Mutating an antibody against an ORF6C domain-containing protein

The target is an ORF6C domain-containing protein from Bacillales, possibly a single domain of it: MGVEQETLHLGEQRRIQKAIAGKVYELESNPAVHPELFKKLYREIKSRFEVSTYKEVKREDLQEVIRYIEGWAPRKVS

The starting antibody Fv, numbered sequentially along each chain, is: VH: EVQLQQSGTVLARPGTSVKMSCKASGYTFTSYFIHWVKQRPGQGLEWIGSIWIKNLATNYKQKFKGKAKLTAVTSASTAYMEVNSLTNEDSAVYYCTRLDLTQYLDYWGQGTLVTVSA VL: DIQMTQTTSSLSASLGDRVTIGCRASQDIDGFLNWYQQKPDGAVRLLIYYSDDLHSGVPSRFSGSGSGTHFSLTISNLEQEDIGTYFCHQTSSSSRTFGSGTKLEIK

Folding the sequences together gives this model.
Amino acid sequence: MGVEQETLHLGEQRRIQKAIAGKVYELESNPAVHPELFKKLYREIKSRFEVSTYKEVKREDLQEVIRYIEGWAPRKVS
Amino acid sequence: EVQLQQSGTVLARPGTSVKMSCKASGYTFTSYFIHWVKQRPGQGLEWIGSIWIKNLATNYKQKFKGKAKLTAVTSASTAYMEVNSLTNEDSAVYYCTRLDLTQYLDYWGQGTLVTVSA
Amino acid sequence: DIQMTQTTSSLSASLGDRVTIGCRASQDIDGFLNWYQQKPDGAVRLLIYYSDDLHSGVPSRFSGSGSGTHFSLTISNLEQEDIGTYFCHQTSSSSRTFGSGTKLEIK
């Protein structure tokens, strides 16, 4: 039995990356807006899970991060 | 294995147009963007624009609007760029590259050299 | 547009050296910085994405670091195949700006 890791493996990190991209592309068909949405979502994940980078999310929180991403919407802009 | 194969060297006269190709293989073509990048001799890389193969939506750097035209034929897994009204300033190597789903250019074509001479 | 500055346009180093190449953004880019290698024959490949993530198939002697506006690419144990020009690239804005490049030569 291997040692349980506290942070994400590379495959789990990739799963978060793909979930973020999937959400951004679902929300917006205009490619010019995509960089701002990626920036907002990465920033909000870091704030919500109190990490400096998405890679520091604990393995036990992976499903919660994915659900957060799947339910995410950007704040309204005036 | 992901590959982007670009069309060969073009020798062109000023005032004409050139259309170059970028054939993709080894992945689901319709799931990704293709980006195009210009490099003049001895110069750095300059982004031209992108095409989202899913819906064929395009986005261009302002200076290339009306100068470059990005298209694709999804059944042939091929993206195209046409550059019109050629001048010496258009002499460059042009790269096609794939945008990974998470915002980086992960695979590059070998480049197409375009030389414009009177 | 976000401007990307690579202060060193070229450098020479010896095989086995540790080399650091810098890149500075004109504003905070939230870590959306990539590094590309262009070989002398023109071939371009991705090395590092999102500041410090190593792309698949890239040797571990390549590493990225930095945050905010200051970023670095480090090549440990320099090898002959590392000759080329290194570009940083921001994807924080729709302008998707490249740095001017740093040419690396082996003495």

All structures and binding outcomes here are computed predictions, not measurements.

1. The first variant has asparagine in place of light-chain Gly31, which makes no steady target contact. Predicted affinity goes up. Asn31 only grazes target Lys46, too little contact to explain the gain. This variant becomes the parent for further mutation.

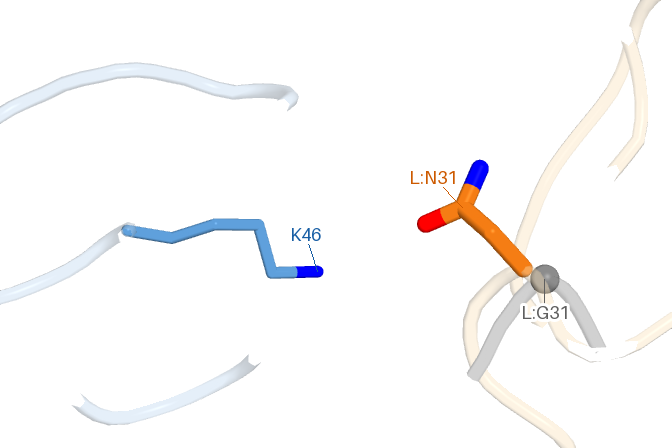
Asparagine in place of light-chain Gly31 near target Lys46, with the old residue gray, the new one orange and the target blue. Only one of the repeated predictions is pictured each time, with dashes for its possible hydrogen bonds; a bond that most other predictions lack is treated as absent in the text.

2. Phenylalanine replaces light-chain Ser92, which hydrogen-bonds to target Lys39. Owing to this mutation, the modelled complex weakens greatly, and the parent stays. No reliable binding arrangement emerges. Phenylalanine lacks the hydroxyl for that bond and may also be too bulky.

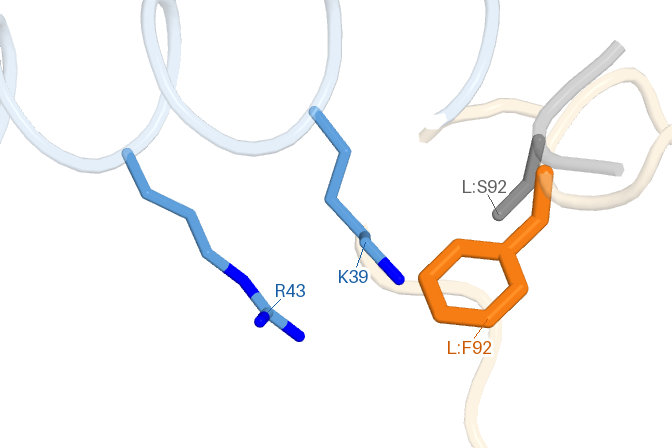
Phenylalanine in place of light-chain Ser92, with target Lys39 and Arg43.

3. Serine replaces heavy-chain Asp100, which forms a salt bridge with target Arg14. Introduced into this binder, it is a major setback for predicted binding and is dropped. Ser100 merely brushes target Tyr25. Light-chain Tyr50 gains a hydrogen bond to target Tyr42, but heavy-chain Leu101 and Tyr104 lose theirs to target Tyr25 and Arg14. The aspartate may therefore help position its loop, beyond supplying charge.

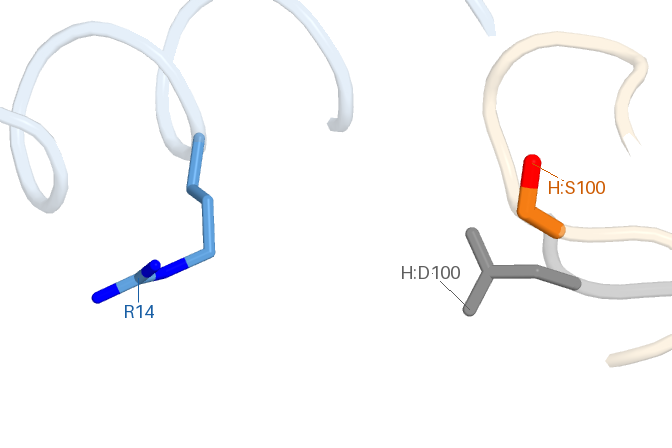
Serine in place of heavy-chain Asp100, with target Arg14.

4. Proline replaces heavy-chain Leu99, which grazes target Tyr25, and isoleucine replaces light-chain Tyr50, which rests against target Tyr42 and Tyr54. Predicted affinity falls sharply, and neither is kept. The antibody cannot be placed with confidence. Proline may distort its loop, or isoleucine may cover the target rings poorly; the pair does not separate these possibilities.

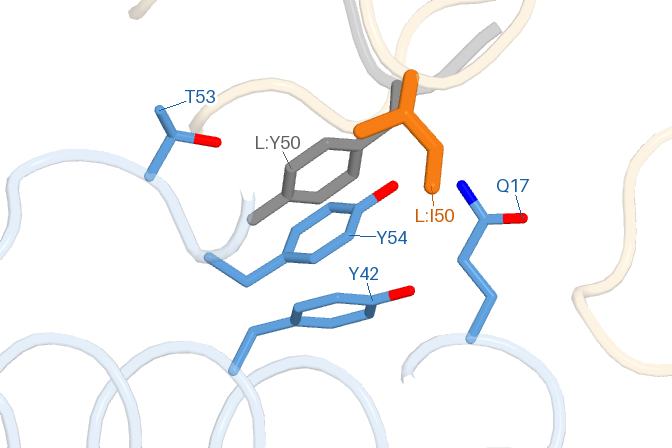
Isoleucine in place of light-chain Tyr50, with target Gln17, Tyr42, Thr53 and Tyr54.

5. In the light chain, glutamate replaces Asn31, beside target Lys46, and phenylalanine replaces Ser94, which skims target Ala32 and Pro35. With both, the modelled complex stays about as strong as before, so the parent is retained. Glu31 forms a salt bridge with target Lys46, and Phe94 lies against target Pro31 and Ala32. The cost of shedding water may cancel these gains, or one mutation may offset the other.

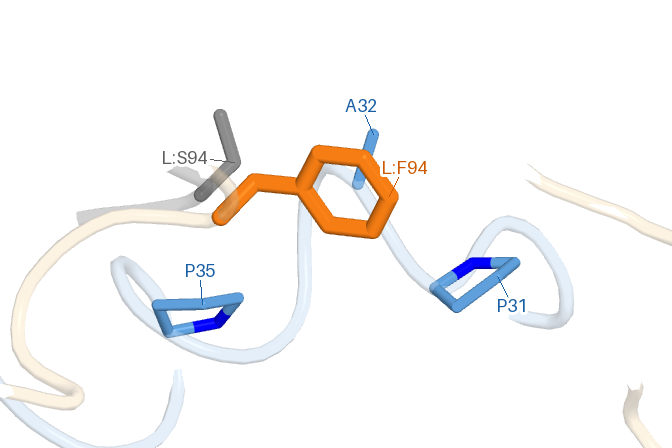
Phenylalanine in place of light-chain Ser94, with target Pro31, Ala32 and Pro35.

6. Isoleucine replaces heavy-chain Leu99, which lies just within reach of target Tyr25. The swap is a large setback for predicted binding and is discarded. Ile99 has no steady target contact. So small a contact loss hardly explains the result. Leucine may support the loop in a way that neither isoleucine, branched nearer the backbone, nor proline can.

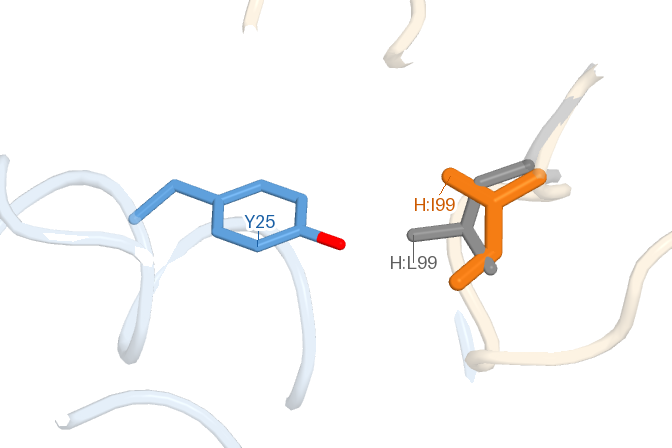
Isoleucine in place of heavy-chain Leu99, with target Tyr25.

7. Isoleucine replaces heavy-chain Thr102, which rests on target Gln17, and arginine replaces light-chain Tyr49, a framework residue hydrogen-bonded to the same glutamine. Predicted affinity rises, and this variant becomes the parent. Ile102 covers both target Gln17 and Lys18, while heavy-chain Asn55 gains a hydrogen bond to the backbone of target Ser29. However, Arg49 sits near the like charge of target Arg14, and heavy-chain Asp100 loses its salt bridge. Added nonpolar contact plausibly outweighs these costs, though neither mutation is tested alone.

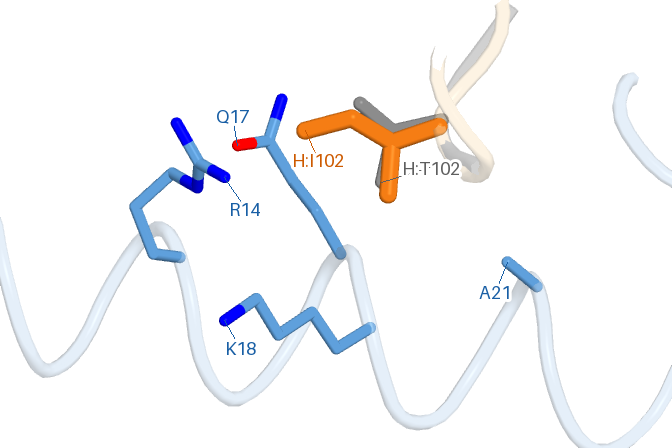
Isoleucine in place of heavy-chain Thr102, with target Arg14, Gln17, Lys18 and Ala21.

8. Arginine replaces heavy-chain Ile102, which covers target Gln17 and Lys18, and glutamate replaces light-chain Asp30, which pairs with target Arg43. Owing to these mutations, the modelled complex weakens severely, and the parent stands. Arg102 keeps contact with target Gln17 but brings positive charge near target Arg14. The longer Glu30 touches target Lys39 and pairs with target Lys46 instead. Either repulsion or the shifted salt bridge could be responsible.

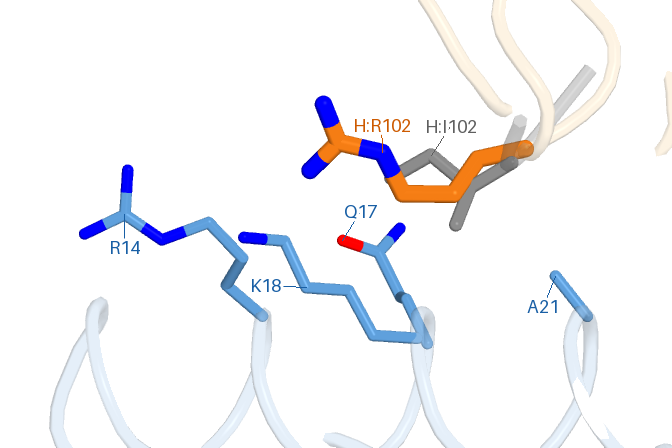
Arginine in place of heavy-chain Ile102, with target Arg14, Gln17, Lys18 and Ala21.

9. In the light chain, glutamine replaces Asp53, which hydrogen-bonds to target Tyr54 and pairs with target Lys55, and methionine replaces Thr91, which grazes target Pro35. Together they are a major setback for predicted binding, and both are dropped. Gln53 hydrogen-bonds to target Gln13, Gln17 and Tyr54 but cannot form a salt bridge, while Met91 adds no contact. Light-chain Asp28 and Asp30 also release target Arg43, the latter switching to target Lys46. Lost charge pairing is a likely contributor.

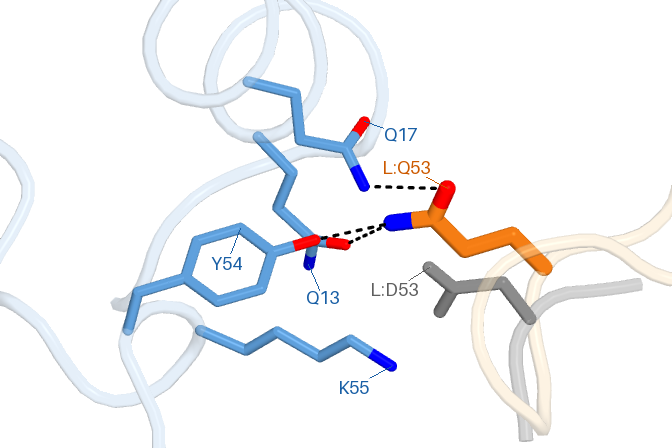
Glutamine in place of light-chain Asp53, with target Gln13, Gln17, Tyr54 and Lys55.

10. Again in the light chain, arginine replaces Tyr50, which lies against target Tyr42, and leucine replaces Arg96, which skims target Pro35. Predicted affinity drops steeply, leaving the parent unchanged. Arg50 still touches target Tyr42 and hydrogen-bonds to it, Leu96 makes no steady contact, and the salt bridges to target Arg43 disappear. A ring may suit position 50 better, although both substitutions tried there come with a second mutation.

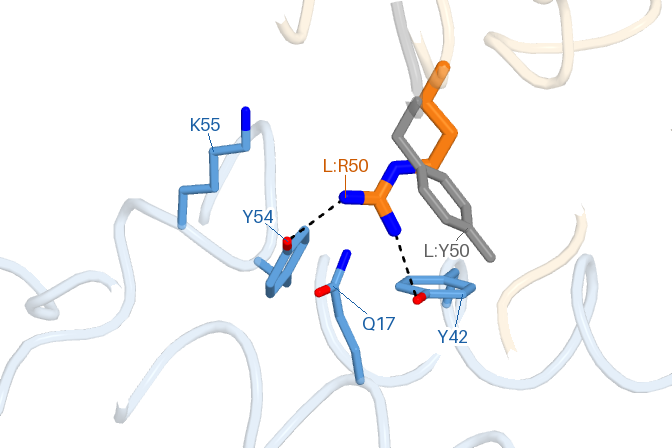
Arginine in place of light-chain Tyr50, with target Gln17, Tyr42, Tyr54 and Lys55.

11. Valine replaces heavy-chain Leu101, which meets target Tyr25 through both packing and a backbone hydrogen bond. Proline also replaces light-chain Arg49, near target Arg14. With this pair, the modelled complex weakens greatly, and neither is kept. Val101 trades target Tyr25 for Gln17 and Ala21, and Pro49 has no steady contact. Losing the hold on the tyrosine probably hurts, and proline may also disturb the framework.

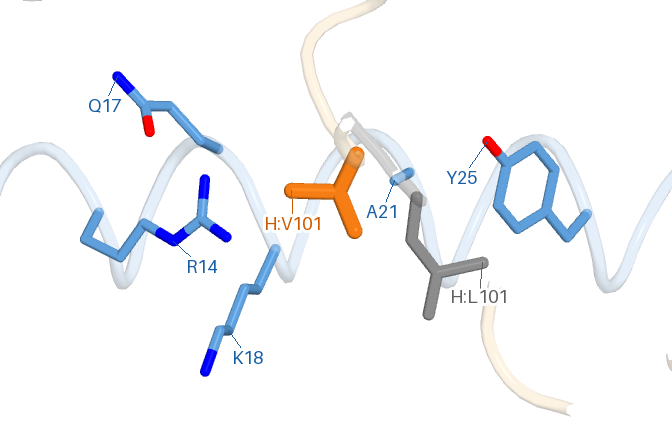
Valine in place of heavy-chain Leu101, with target Arg14, Gln17, Lys18, Ala21 and Tyr25.

12. Tryptophan replaces heavy-chain Asn59, which rests on target Ala32. In this binder it is a large setback for predicted binding and is discarded. Trp59 touches both target Pro31 and Ala32, while light-chain Asp28 loses its salt bridge to target Arg43. The contacts do not clearly explain the drop, but a large nonpolar group may shift how the antibody sits.

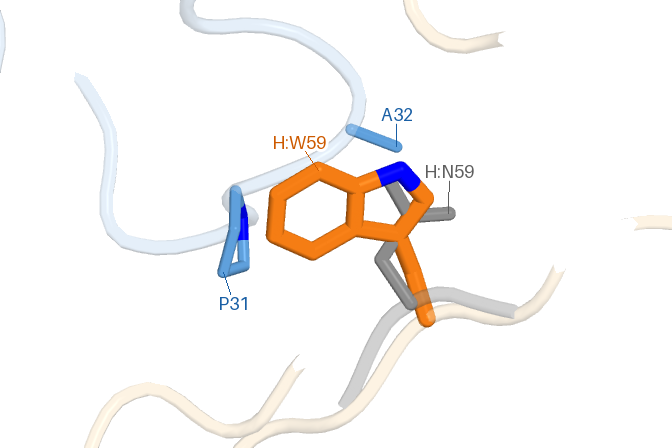
Tryptophan in place of heavy-chain Asn59, with target Pro31 and Ala32.

13. Isoleucine replaces heavy-chain Leu101, the partner of target Tyr25. Predicted affinity goes down, and the parent stays. Ile101 keeps the backbone hydrogen bond but no longer lies against the ring, and heavy-chain Phe33 loses contact with target His34. Like valine, isoleucine branches close to the backbone, which suggests that leucine's shape matters here.

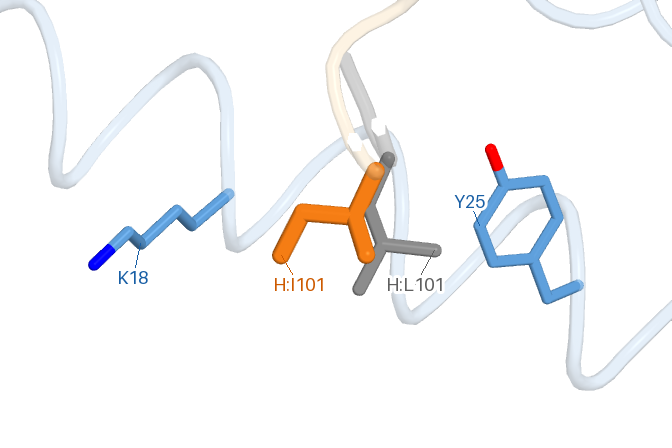
Isoleucine in place of heavy-chain Leu101, with target Lys18 and Tyr25.

14. Methionine replaces heavy-chain Asn59, beside target Ala32, and tryptophan replaces light-chain Phe32, which sits against target Phe38, Lys39 and Tyr42. Owing to these mutations, the modelled complex weakens sharply, and both are dropped. Trp32 keeps the same partners, and Met59 adds target Pro31. Heavy-chain Asp100, Leu101 and Ile102 gain contacts, but heavy-chain Trp52 loses target Ser29, Pro31 and His34. Extra bulk at either site may displace it.

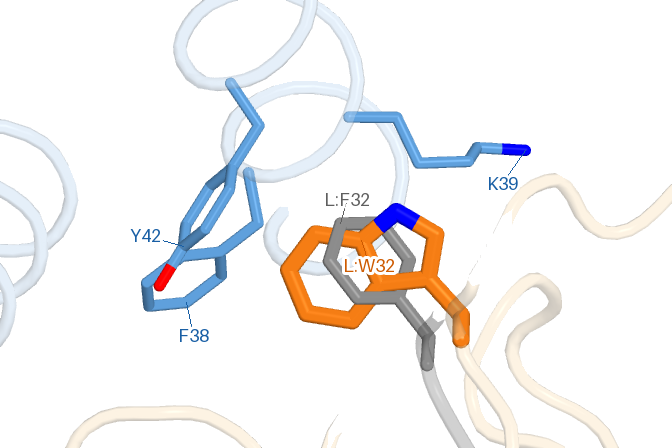
Tryptophan in place of light-chain Phe32, with target Phe38, Lys39 and Tyr42.

15. Valine replaces heavy-chain Ser50, which has no steady target contact, and tyrosine returns in place of light-chain Arg49, near target Arg14. The pair is an improvement for predicted binding and is kept. Val50 settles against target Pro31 as heavy-chain Phe33 and Trp52 leave it. Tyr49 hydrogen-bonds to target Arg14, and light-chain Tyr50 regains target Tyr54. Both nonpolar packing and relief of repulsion may contribute.

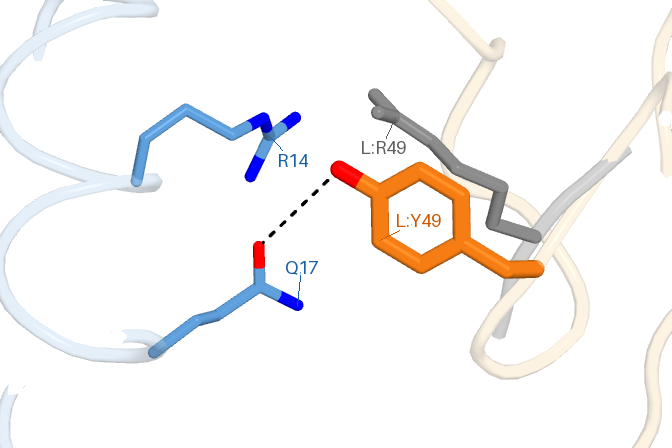
Tyrosine in place of light-chain Arg49, with target Arg14 and Gln17.

This last variant is the best overall, with a confidently modelled interface and far better predicted binding than the starting antibody. It carries light-chain Asn31 and heavy-chain Val50 and Ile102: VH: EVQLQQSGTVLARPGTSVKMSCKASGYTFTSYFIHWVKQRPGQGLEWIGVIWIKNLATNYKQKFKGKAKLTAVTSASTAYMEVNSLTNEDSAVYYCTRLDLIQYLDYWGQGTLVTVSA VL: DIQMTQTTSSLSASLGDRVTIGCRASQDIDNFLNWYQQKPDGAVRLLIYYSDDLHSGVPSRFSGSGSGTHFSLTISNLEQEDIGTYFCHQTSSSSRTFGSGTKLEIK

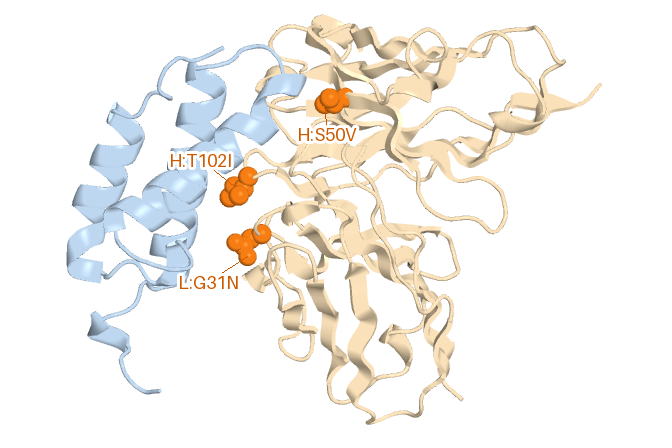
The final complex, with the target pale blue, the antibody pale orange and side chains that differ from the start as orange spheres.

On the heavy chain, the predictions favor closely fitted nonpolar side chains: Leu101 on target Tyr25, Ile102 on target Gln17 and Lys18, and Val50 on target Pro31. Heavy-chain Phe33 and Trp52 meet target Tyr25 and His34, while Gln103 hydrogen-bonds to that tyrosine. Heavy-chain Leu99 and Asp100 are worth keeping, though neither makes a prominent final contact.

On the light chain, they favor rings and short polar groups. Phe32 and Tyr50 cover target Phe38, Tyr42 and Tyr54. Light-chain Asp30 pairs with target Arg43, and Asp52 and Asp53 with target Lys55. Light-chain Ser92 and Tyr49 hydrogen-bond to target Lys39 and Arg14, and asparagine is preferred to glycine at light-chain 31.

The predictions argue against bulk at light-chain 92 or heavy-chain 59, and against branching near the backbone at heavy-chain 99 or 101. More tentatively, they disfavor positive charge near target Arg14 and removing the acid at light-chain 53. Added contacts alone do not ensure better predicted binding.